# Substitutions in an antibody Fv against Msed_1787

The target is UPF0201 protein Msed_1787 from Metallosphaera sedula.

Target sequence: MTRIVVTAEIRPSEDEDKVKVAVANFFSFKSSKVEEGKYRLFVAESDTLSSLSKFHRVLREERILDAARKYLRRGIEGDRLTFMIHKQAAYVGKITFVDSENESPLGPITYTVFHRDLEAVVDWLAPRTSRGRPLWDNPMPED

Starting Fv, numbered sequentially along each chain: VH: QVQLVQSGAEVKKPGASVKVSCKAFGYIFELHNIHWVRQAPGQGLEWVGWIIIFFGTTNYAQKFQGRVTMTRDTSISTAYMELSRLRSDDTAVYYCARSNPFFNAFGIWGQGTMVTVSS VL: DIQMTQSPSSVSASVGDRVTIACRASESIDDNLNWYQQRPGKAPQLLIYAADNLQSGVPSRFSGSGSGTDFTLTINSLQPEDFATYYCQQYDSNTRTFGGGTKLEIK

Backbone model:
Amino acid sequence: MTRIVVTAEIRPSEDEDKVKVAVANFFSFKSSKVEEGKYRLFVAESDTLSSLSKFHRVLREERILDAARKYLRRGIEGDRLTFMIHKQAAYVGKITFVDSENESPLGPITYTVFHRDLEAVVDWLAPRTSRGRPLWDNPMPED
Amino acid sequence: QVQLVQSGAEVKKPGASVKVSCKAFGYIFELHNIHWVRQAPGQGLEWVGWIIIFFGTTNYAQKFQGRVTMTRDTSISTAYMELSRLRSDDTAVYYCARSNPFFNAFGIWGQGTMVTVSS
Amino acid sequence: DIQMTQSPSSVSASVGDRVTIACRASESIDDNLNWYQQRPGKAPQLLIYAADNLQSGVPSRFSGSGSGTDFTLTINSLQPEDFATYYCQQYDSNTRTFGGGTKLEIK
């Protein structure tokens, strides 16, 4: 029972298509919508962990597994995992984790992951390392 | 505009049950967990438990195991806490709170519901 | 369970004073600590999260520090609206534990 929801605000100064690209660079969503509010909100959704395969790959290419693991583990509350990345960096294909909404000037990209075994999900995405190398190549958990 | 609005005050006799509602506004209800916290008159804050809205699963403080049930109805963005076999020391203000999407802090609180248990 | 001990239980201070409130955890919780302010008759409000991060809209006269087991909340240049009770709260485990509270009285 996997659900993944990725959101990003579309600020008045922003091109909606560029916000969608920023989200799509790391998330292979099956559906999306734009919701109204203080700012328009792009909402992308998937029900499979494979939708994060690009995210998984880029974490390794950037060699940020130790930092990623810290941010991911802090975002766990029961079966809900939440973390944020810098929206403008995501547009250019770079994962940069942020601690608060203010660290991303036009709002962050926020990931929310629901899964019955989030420890396994974190171990898959950002395994523990030895000198920057993962100790094990953990498999993607079942959905 | 993010807010949590709770049901009104309740007066109950010992042995009865009470069900408090918490309606969410201004955010995607299923993406956030709801906690319940109580405060007896003149006392500190006491965590009762939480519900994962997406799955409907719960985690209760040991003190309340067997007497509390937390549920939700996603179609009306409402969480519920039911406390059974009420005693006079259950007299308290009951708050719902939404955990922050990062760092798991209680950033949004309901206004509180006074539950009075007296004969 | 992780127990949270606050001190003092109450403090009286004047407008303009600097006040420090302490919170101690029974085991290391890294920086997994929040502070809440509760004004009389009101719901609690988040003040500081992750030990030292100010919630949006909180005046800069508030600050938090600490990690591991020992944490402090500091109010610089106390204002009349700071009359309230302050609670620390841990979130290192799947449960939540509040400190006993510190009541701040303005002379």
């Amino acid at each position: 029972m996997t659900r993944i929801v990725v959101t990003a605000e579309i600020r008045p100064s922003e091109d909606e298509d560029k916000v969608k690209v920023a989200v799509a660079n790391f998330f292979s969503f099956k559906s999306s919508k734009v919701e109204e509010g203080k700012y328009r909100l792009f909402v992308a959704e998937s029900d499979t962990l494979s939708s994060l395969s690009k995210f998984h790959r880029v974490l390794r290419e950037e060699r940020i597994l130790d930092a990623a693991r810290k941010y991911l583990r802090r975002g766990i509350e029961g079966d809900r995992l939440t973390f944020m990345i810098h929206k403008q960096a995501a547009y250019v294909g770079k994962i940069t984790f942020v601690d608060s909404e203010n660290e991303s000037p036009l709002g962050p990209i926020t990931y929310t992951v629901f899964h019955r075994d989030l420890e396994a999900v974190v171990d898959w995405l950002a395994p523990r390392t030895s000198r920057g190398r993962p100790l094990w190549d953990n498999p993607m958990p079942e959905d | 505009q993010v807010q949590l609005v709770q049901s009104g005050a309740e007066v109950k006799k010992p042995g009865a049950s009470v069900k408090v509602s918490c309606k969410a506004f201004g955010y995607i209800f299923e993406l956030h967990n709801i906690h319940w916290v109580r405060q007896a008159p003149g006392q500190g804050l006491e965590w009762v438990g939480w519900i994962i809205i997406f799955f409907g699963t719960t985690n209760y403080a040991q003190k309340f195991q067997g007497r509390v049930t937390m549920t939700r109805d996603t179609s009306i963005s409402t969480a519920y806490m039911e406390l059974s076999r009420l005693r006079s020391d259950d007299t308290a203000v009951y708050y719902c709170a939404r955990s922050n999407p990062f760092f798991n802090a209680f950033g949004i609180w309901g206004q509180g519901t006074m539950v009075t248990v007296s004969s | 369970d992780i127990q949270m001990t606050q001190s003092p239980s109450s403090v009286s201070a004047s407008v303009g004073d600097r006040v420090t409130i302490a919170c101690r955890a029974s085991e290391s919780i890294d920086d997994n600590l929040n502070w809440y302010q509760q004004r009389p008759g009101k719901a609690p409000q988040l003040l500081i999260y992750a030990a030292d991060n100010l919630q949006s809209g909180v005046p800069s006269r508030f600050s938090g520090s600490g990690s591991g087991t020992d944490f402090t909340l500091t109010i610089n240049s106390l204002q009349p609206e700071d009359f309230a009770t302050y609670y620390c709260q841990q979130y290192d485990s799947n449960t939540r534990t509040f400190g006993g509270g510190t009541k701040l009285e303005i002379k």

All structures and effects on binding described here are computed, not measured.

## Step 1: heavy P101G + F102P

Q: What follows from heavy P101G + F102P in CDR-H3?

A: Predicted affinity is higher, and this design becomes the incumbent. Heavy G101 gives up proline's backbone hydrogen bond to target T82, while heavy P102 keeps phenylalanine's contact with target M84 and adds a main-chain bond to target G75. Shifting the rigid proline may reseat the loop, though neither substitution is tested alone.

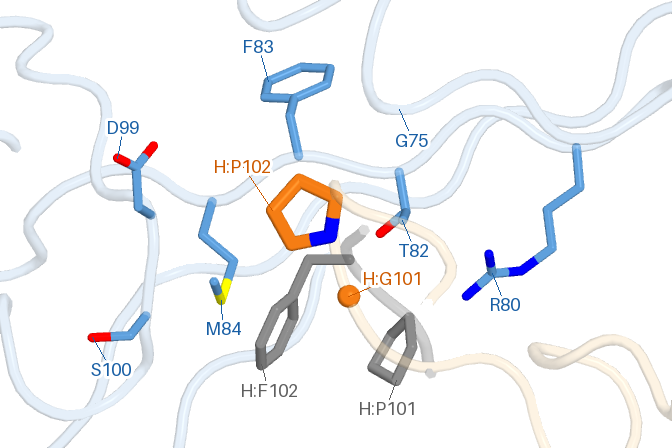
Heavy P101G + F102P near target G75, T82 and M84, with old side chains gray, new ones orange and target residues blue. These views use one predicted model apiece and draw its polar contacts as dashes; the description keeps to bonds found in a majority of the models.

## Step 2: heavy P102Y

Q: How does heavy P102Y fare against the incumbent?

A: It is predicted to be harmless, with no clear gain, so proline stays. Tyrosine still rests on target M84. The bond to target G75 disappears, but heavy G101 bonds to target T82, suggesting an even trade.

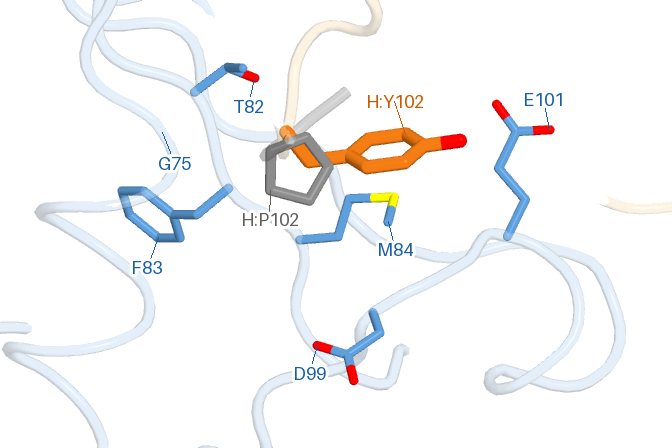
Heavy P102Y beside target G75, T82 and M84.

## Step 3: heavy I28H + N33Y + P102H

Q: What does heavy I28H + N33Y + P102H do across CDR-H1 and CDR-H3?

A: Predicted affinity is far lower, and the incumbent stands. Heavy N33 normally hydrogen-bonds to both backbone and side chain of target E77, where a bulky tyrosine might not fit. The variant cannot be placed reliably on the target, however, so the cause is unknown.

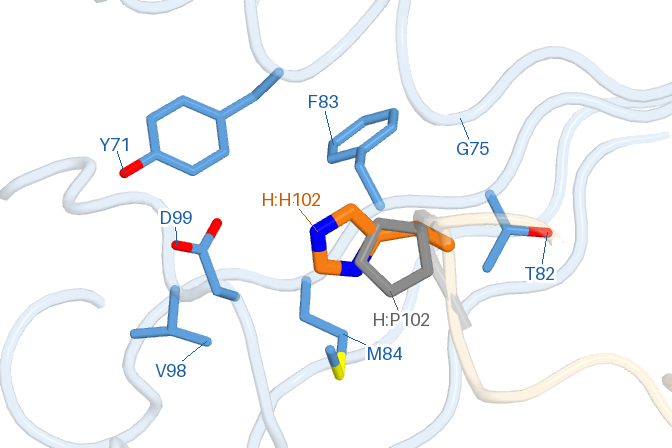
Heavy P102H with target G75, M84 and D99.

## Step 4: heavy H32Y

Q: Does heavy H32Y in CDR-H1 matter?

A: Predicted affinity hardly moves, and histidine is kept. Its hydrogen bond to target R80 gives way to a glancing tyrosine contact, while heavy T57 gains a bond to target D79. The original bond appears replaceable.

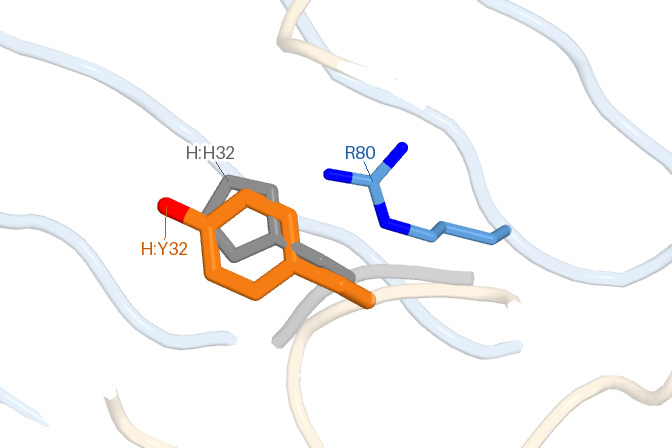
Heavy H32Y next to target R80.

## Step 5: heavy I52N

Q: What is the effect of heavy I52N in CDR-H2?

A: It is predicted to be helpful and joins the incumbent. Isoleucine lies against target G78, D79 and F114, whereas asparagine retains only F114. No new contact explains the gain; a small polar side chain may simply suit the edge of this acidic loop.

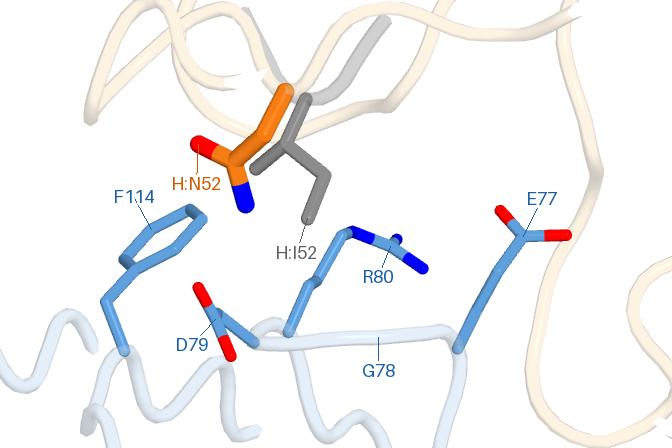
Heavy I52N near target G78, D79 and F114.

## Step 6: heavy N52T

Q: And heavy N52T at the same position?

A: Predicted affinity is about the same, so asparagine remains. Threonine trades contact with target F114 for packing and a hydrogen bond at target D79, while heavy L31 and H32 lose their bonds to target R80. Either small, neutral, polar residue seems acceptable.

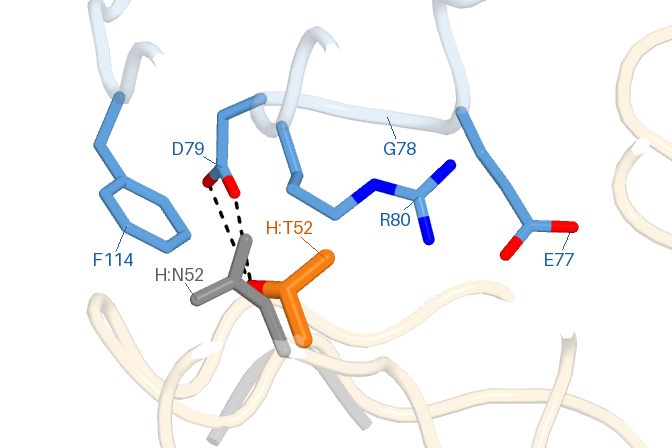
Heavy N52T among target D79, R80 and F114.

## Step 7: heavy I28F + heavy N52E + light Y49Q

Q: What comes of heavy I28F + heavy N52E + light Y49Q, the last in the framework?

A: The set is predicted to be harmful and is dropped. Heavy F28 extends its contact from target L41 to E35 and V43, and light Q49, like the tyrosine, only grazes the target. Heavy E52 still meets target F114 but brings negative charge near target D79. Repulsion is one possible cause; the lost bonds from heavy L31 and H32 to target R80 are another.

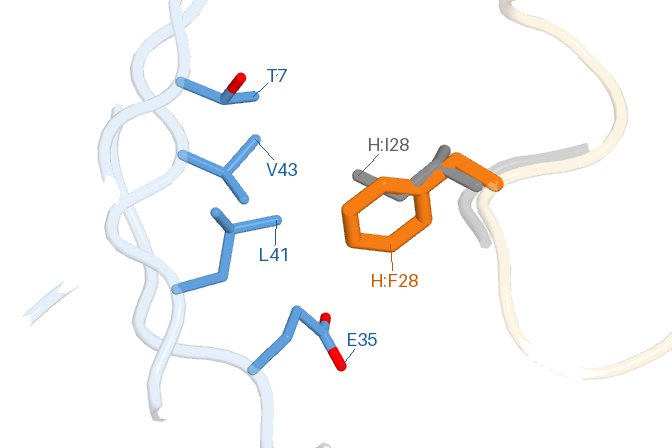
Heavy I28F with target E35, L41 and V43.

## Step 8: heavy S99N + heavy N104Y + light R96Y

Q: How does the design respond to heavy S99N + heavy N104Y + light R96Y in the CDR3 loops?

A: Predicted affinity stays level, leaving the incumbent in place. Target E77 loses its hydrogen bond from heavy S99, and its salt bridge with light R96 becomes a tyrosine hydrogen bond. Heavy Y104 bonds to the backbone of target G75 and E77 instead of I76 and lies along that loop, which may compensate.

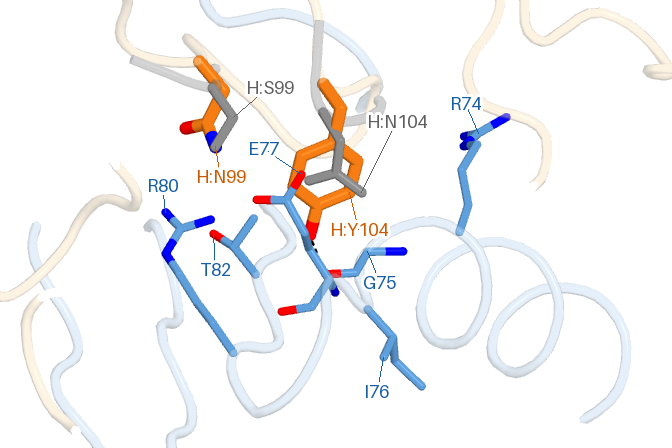
Heavy S99N + N104Y near target G75, I76 and E77.

## Step 9: heavy I28L + N52H + P102R

Q: Where does heavy I28L + N52H + P102R lead?

A: To far lower predicted affinity, so none is kept. Heavy L28 and H52 broaden their packing, and heavy R102 forms a salt bridge with target D99. Yet that arginine also approaches the positive target R74, and heavy N33 loses its bond to the target E77 backbone. These costs may outweigh the added contacts, though no single substitution can be blamed.

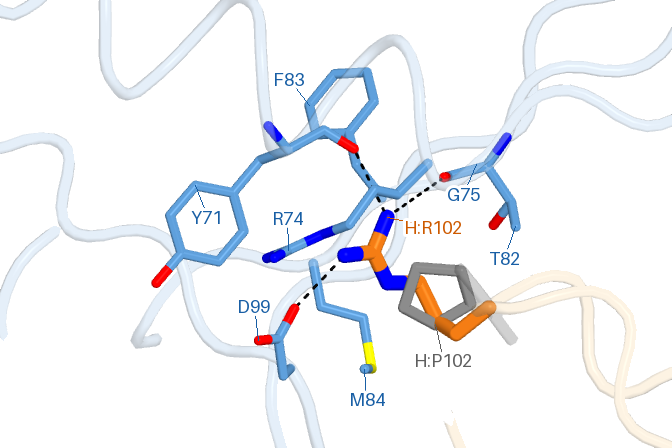
Heavy P102R among target Y71, R74, M84 and D99.

## Step 10: heavy L31Q + W50N + F103Y

Q: What happens with heavy L31Q + W50N + F103Y, one in each heavy CDR?

A: The combination is predicted to be very harmful and is discarded. Heavy Q31 keeps target V5 but leaves T112 and F114, and heavy N50 loses tryptophan's contact with target G78. Heavy Y103 adds hydrogen bonds to target R74 and D99, which plausibly cannot repay the lost nonpolar packing.

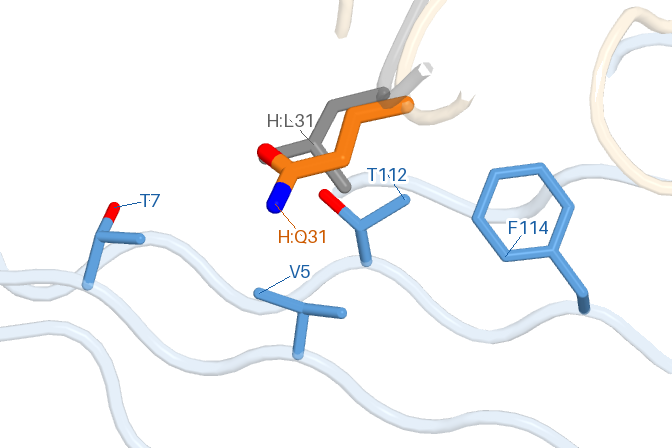
Heavy L31Q beside target V5, T112 and F114.

## Step 11: heavy N104H

Q: What does heavy N104H change in CDR-H3?

A: Predicted affinity is slightly higher, making this the incumbent. Histidine preserves asparagine's bond to the target I76 backbone and its contact with E77, while also bonding to the target R74 backbone and touching G75. A polar ring seems suited to this exposed main chain.

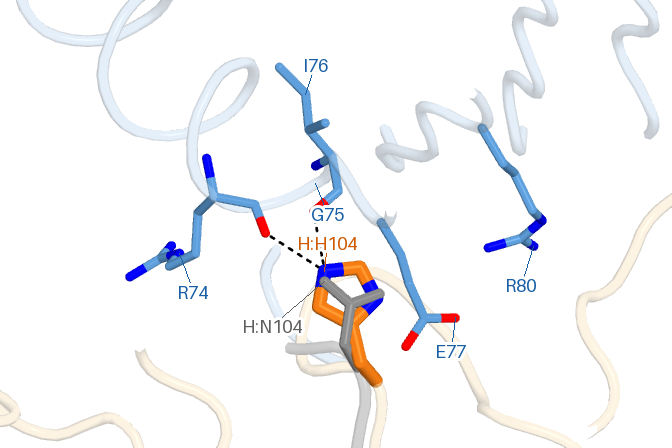
Heavy N104H along target R74, G75, I76 and E77.

## Step 12: heavy F54K + T57Q

Q: How does heavy F54K + T57Q in CDR-H2 compare?

A: Predicted affinity is lower, and the incumbent holds. Heavy Q57 engages target D79 more fully than threonine does. Heavy K54 retains target R3 and F114 but loses M1 and sets a positive charge beside R3, making it the likelier culprit.

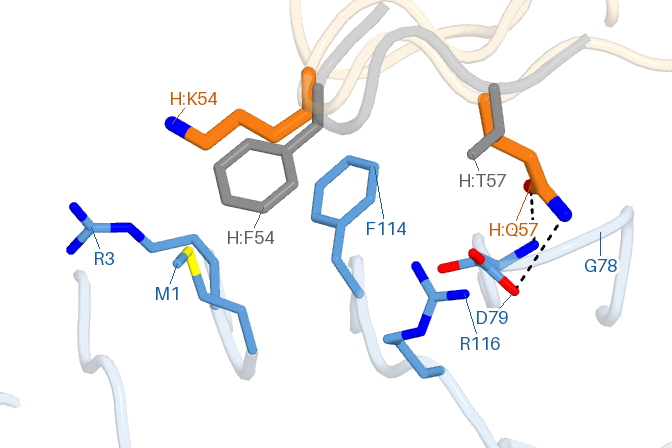
Heavy F54K + T57Q with target M1, R3, D79 and F114.

## Step 13: heavy L31F + F54M

Q: What about the nonpolar exchanges heavy L31F + F54M?

A: Together they are predicted to be harmless, but are not adopted. Heavy F31 keeps target V5 and the backbone bond to R80, exchanging T112 and F114 for V43. Heavy M54 covers target R3 and F114. Like lysine it loses target M1, suggesting that charge matters more in step 12 than that contact.

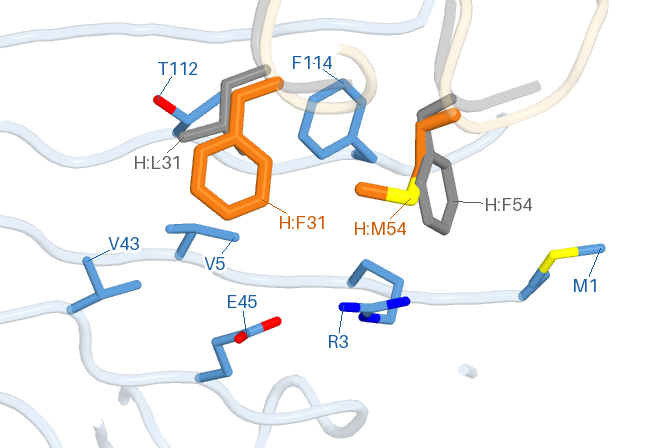
Heavy L31F + F54M near target R3, V5, V43 and F114.

## Step 14: heavy E30D + H32F + F103H

Q: What results from heavy E30D + H32F + F103H in CDR-H1 and CDR-H3?

A: Predicted affinity is slightly higher, and all are carried forward. Whereas heavy E30 only brushes target F114, heavy D30 forms a salt bridge and a backbone hydrogen bond with target R3. Heavy F32 forfeits the bond to target R80. Heavy H103 stays against target D99 and bonds to its backbone, leaving target R74, which now pairs with light D31. The new charge pairs may explain the gain, but individual contributions are unresolved.

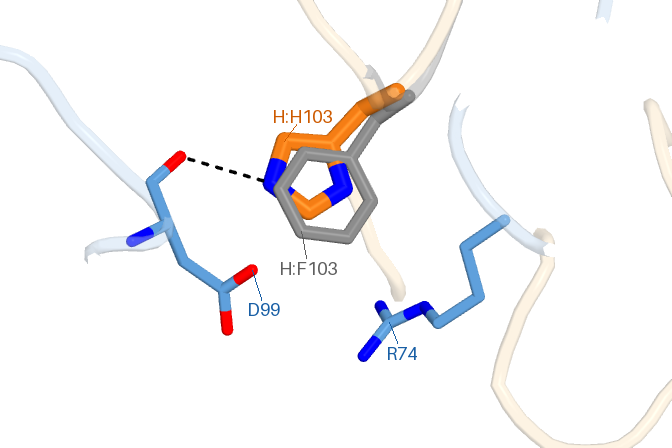
Heavy F103H beside target R74 and D99.

## The resulting design

The best design overall carries heavy E30D + H32F + I52N + P101G + F102P + F103H + N104H. Its predicted affinity is far higher than the starting design's, and its interface is modelled with confidence.

Final sequence: VH: QVQLVQSGAEVKKPGASVKVSCKAFGYIFDLFNIHWVRQAPGQGLEWVGWINIFFGTTNYAQKFQGRVTMTRDTSISTAYMELSRLRSDDTAVYYCARSNGPHHAFGIWGQGTMVTVSS VL: DIQMTQSPSSVSASVGDRVTIACRASESIDDNLNWYQQRPGKAPQLLIYAADNLQSGVPSRFSGSGSGTDFTLTINSLQPEDFATYYCQQYDSNTRTFGGGTKLEIK

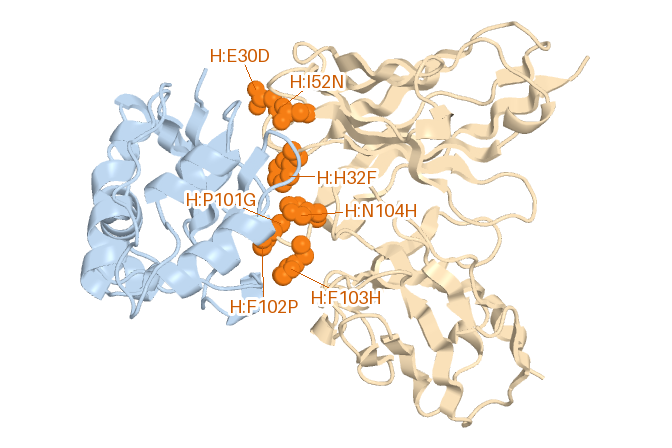
The whole final complex, with the target pale blue, the binder pale orange and side chains changed from the start as orange spheres.

## What this target wants

The predictions favor polar partners around target E77: heavy N33, H35 and S99 supply hydrogen bonds and light R96 a salt bridge, although step 8 shows a comparable alternative. In CDR-H3 they favor heavy G101 with proline or tyrosine at 102 against target M84, and histidine at heavy 104 along the target loop's backbone.

Over the target strands bearing R3, V5 and F114, they favor nonpolar side chains at heavy 31 and 54, with heavy W50 and F55 packing nearby. Heavy 52 does best with a small, neutral, polar residue. Heavy D30 facing target R3 and heavy H103 facing target D99 belong to a modestly favorable combination.

The changes to avoid are less certain, since each comes with others: positive charge at heavy 54 or 102 near target arginines, acidic or bulky residues at heavy 52, a large ring at heavy 33, and polar replacements for heavy L31 and W50. Added contacts alone do not ensure higher predicted affinity.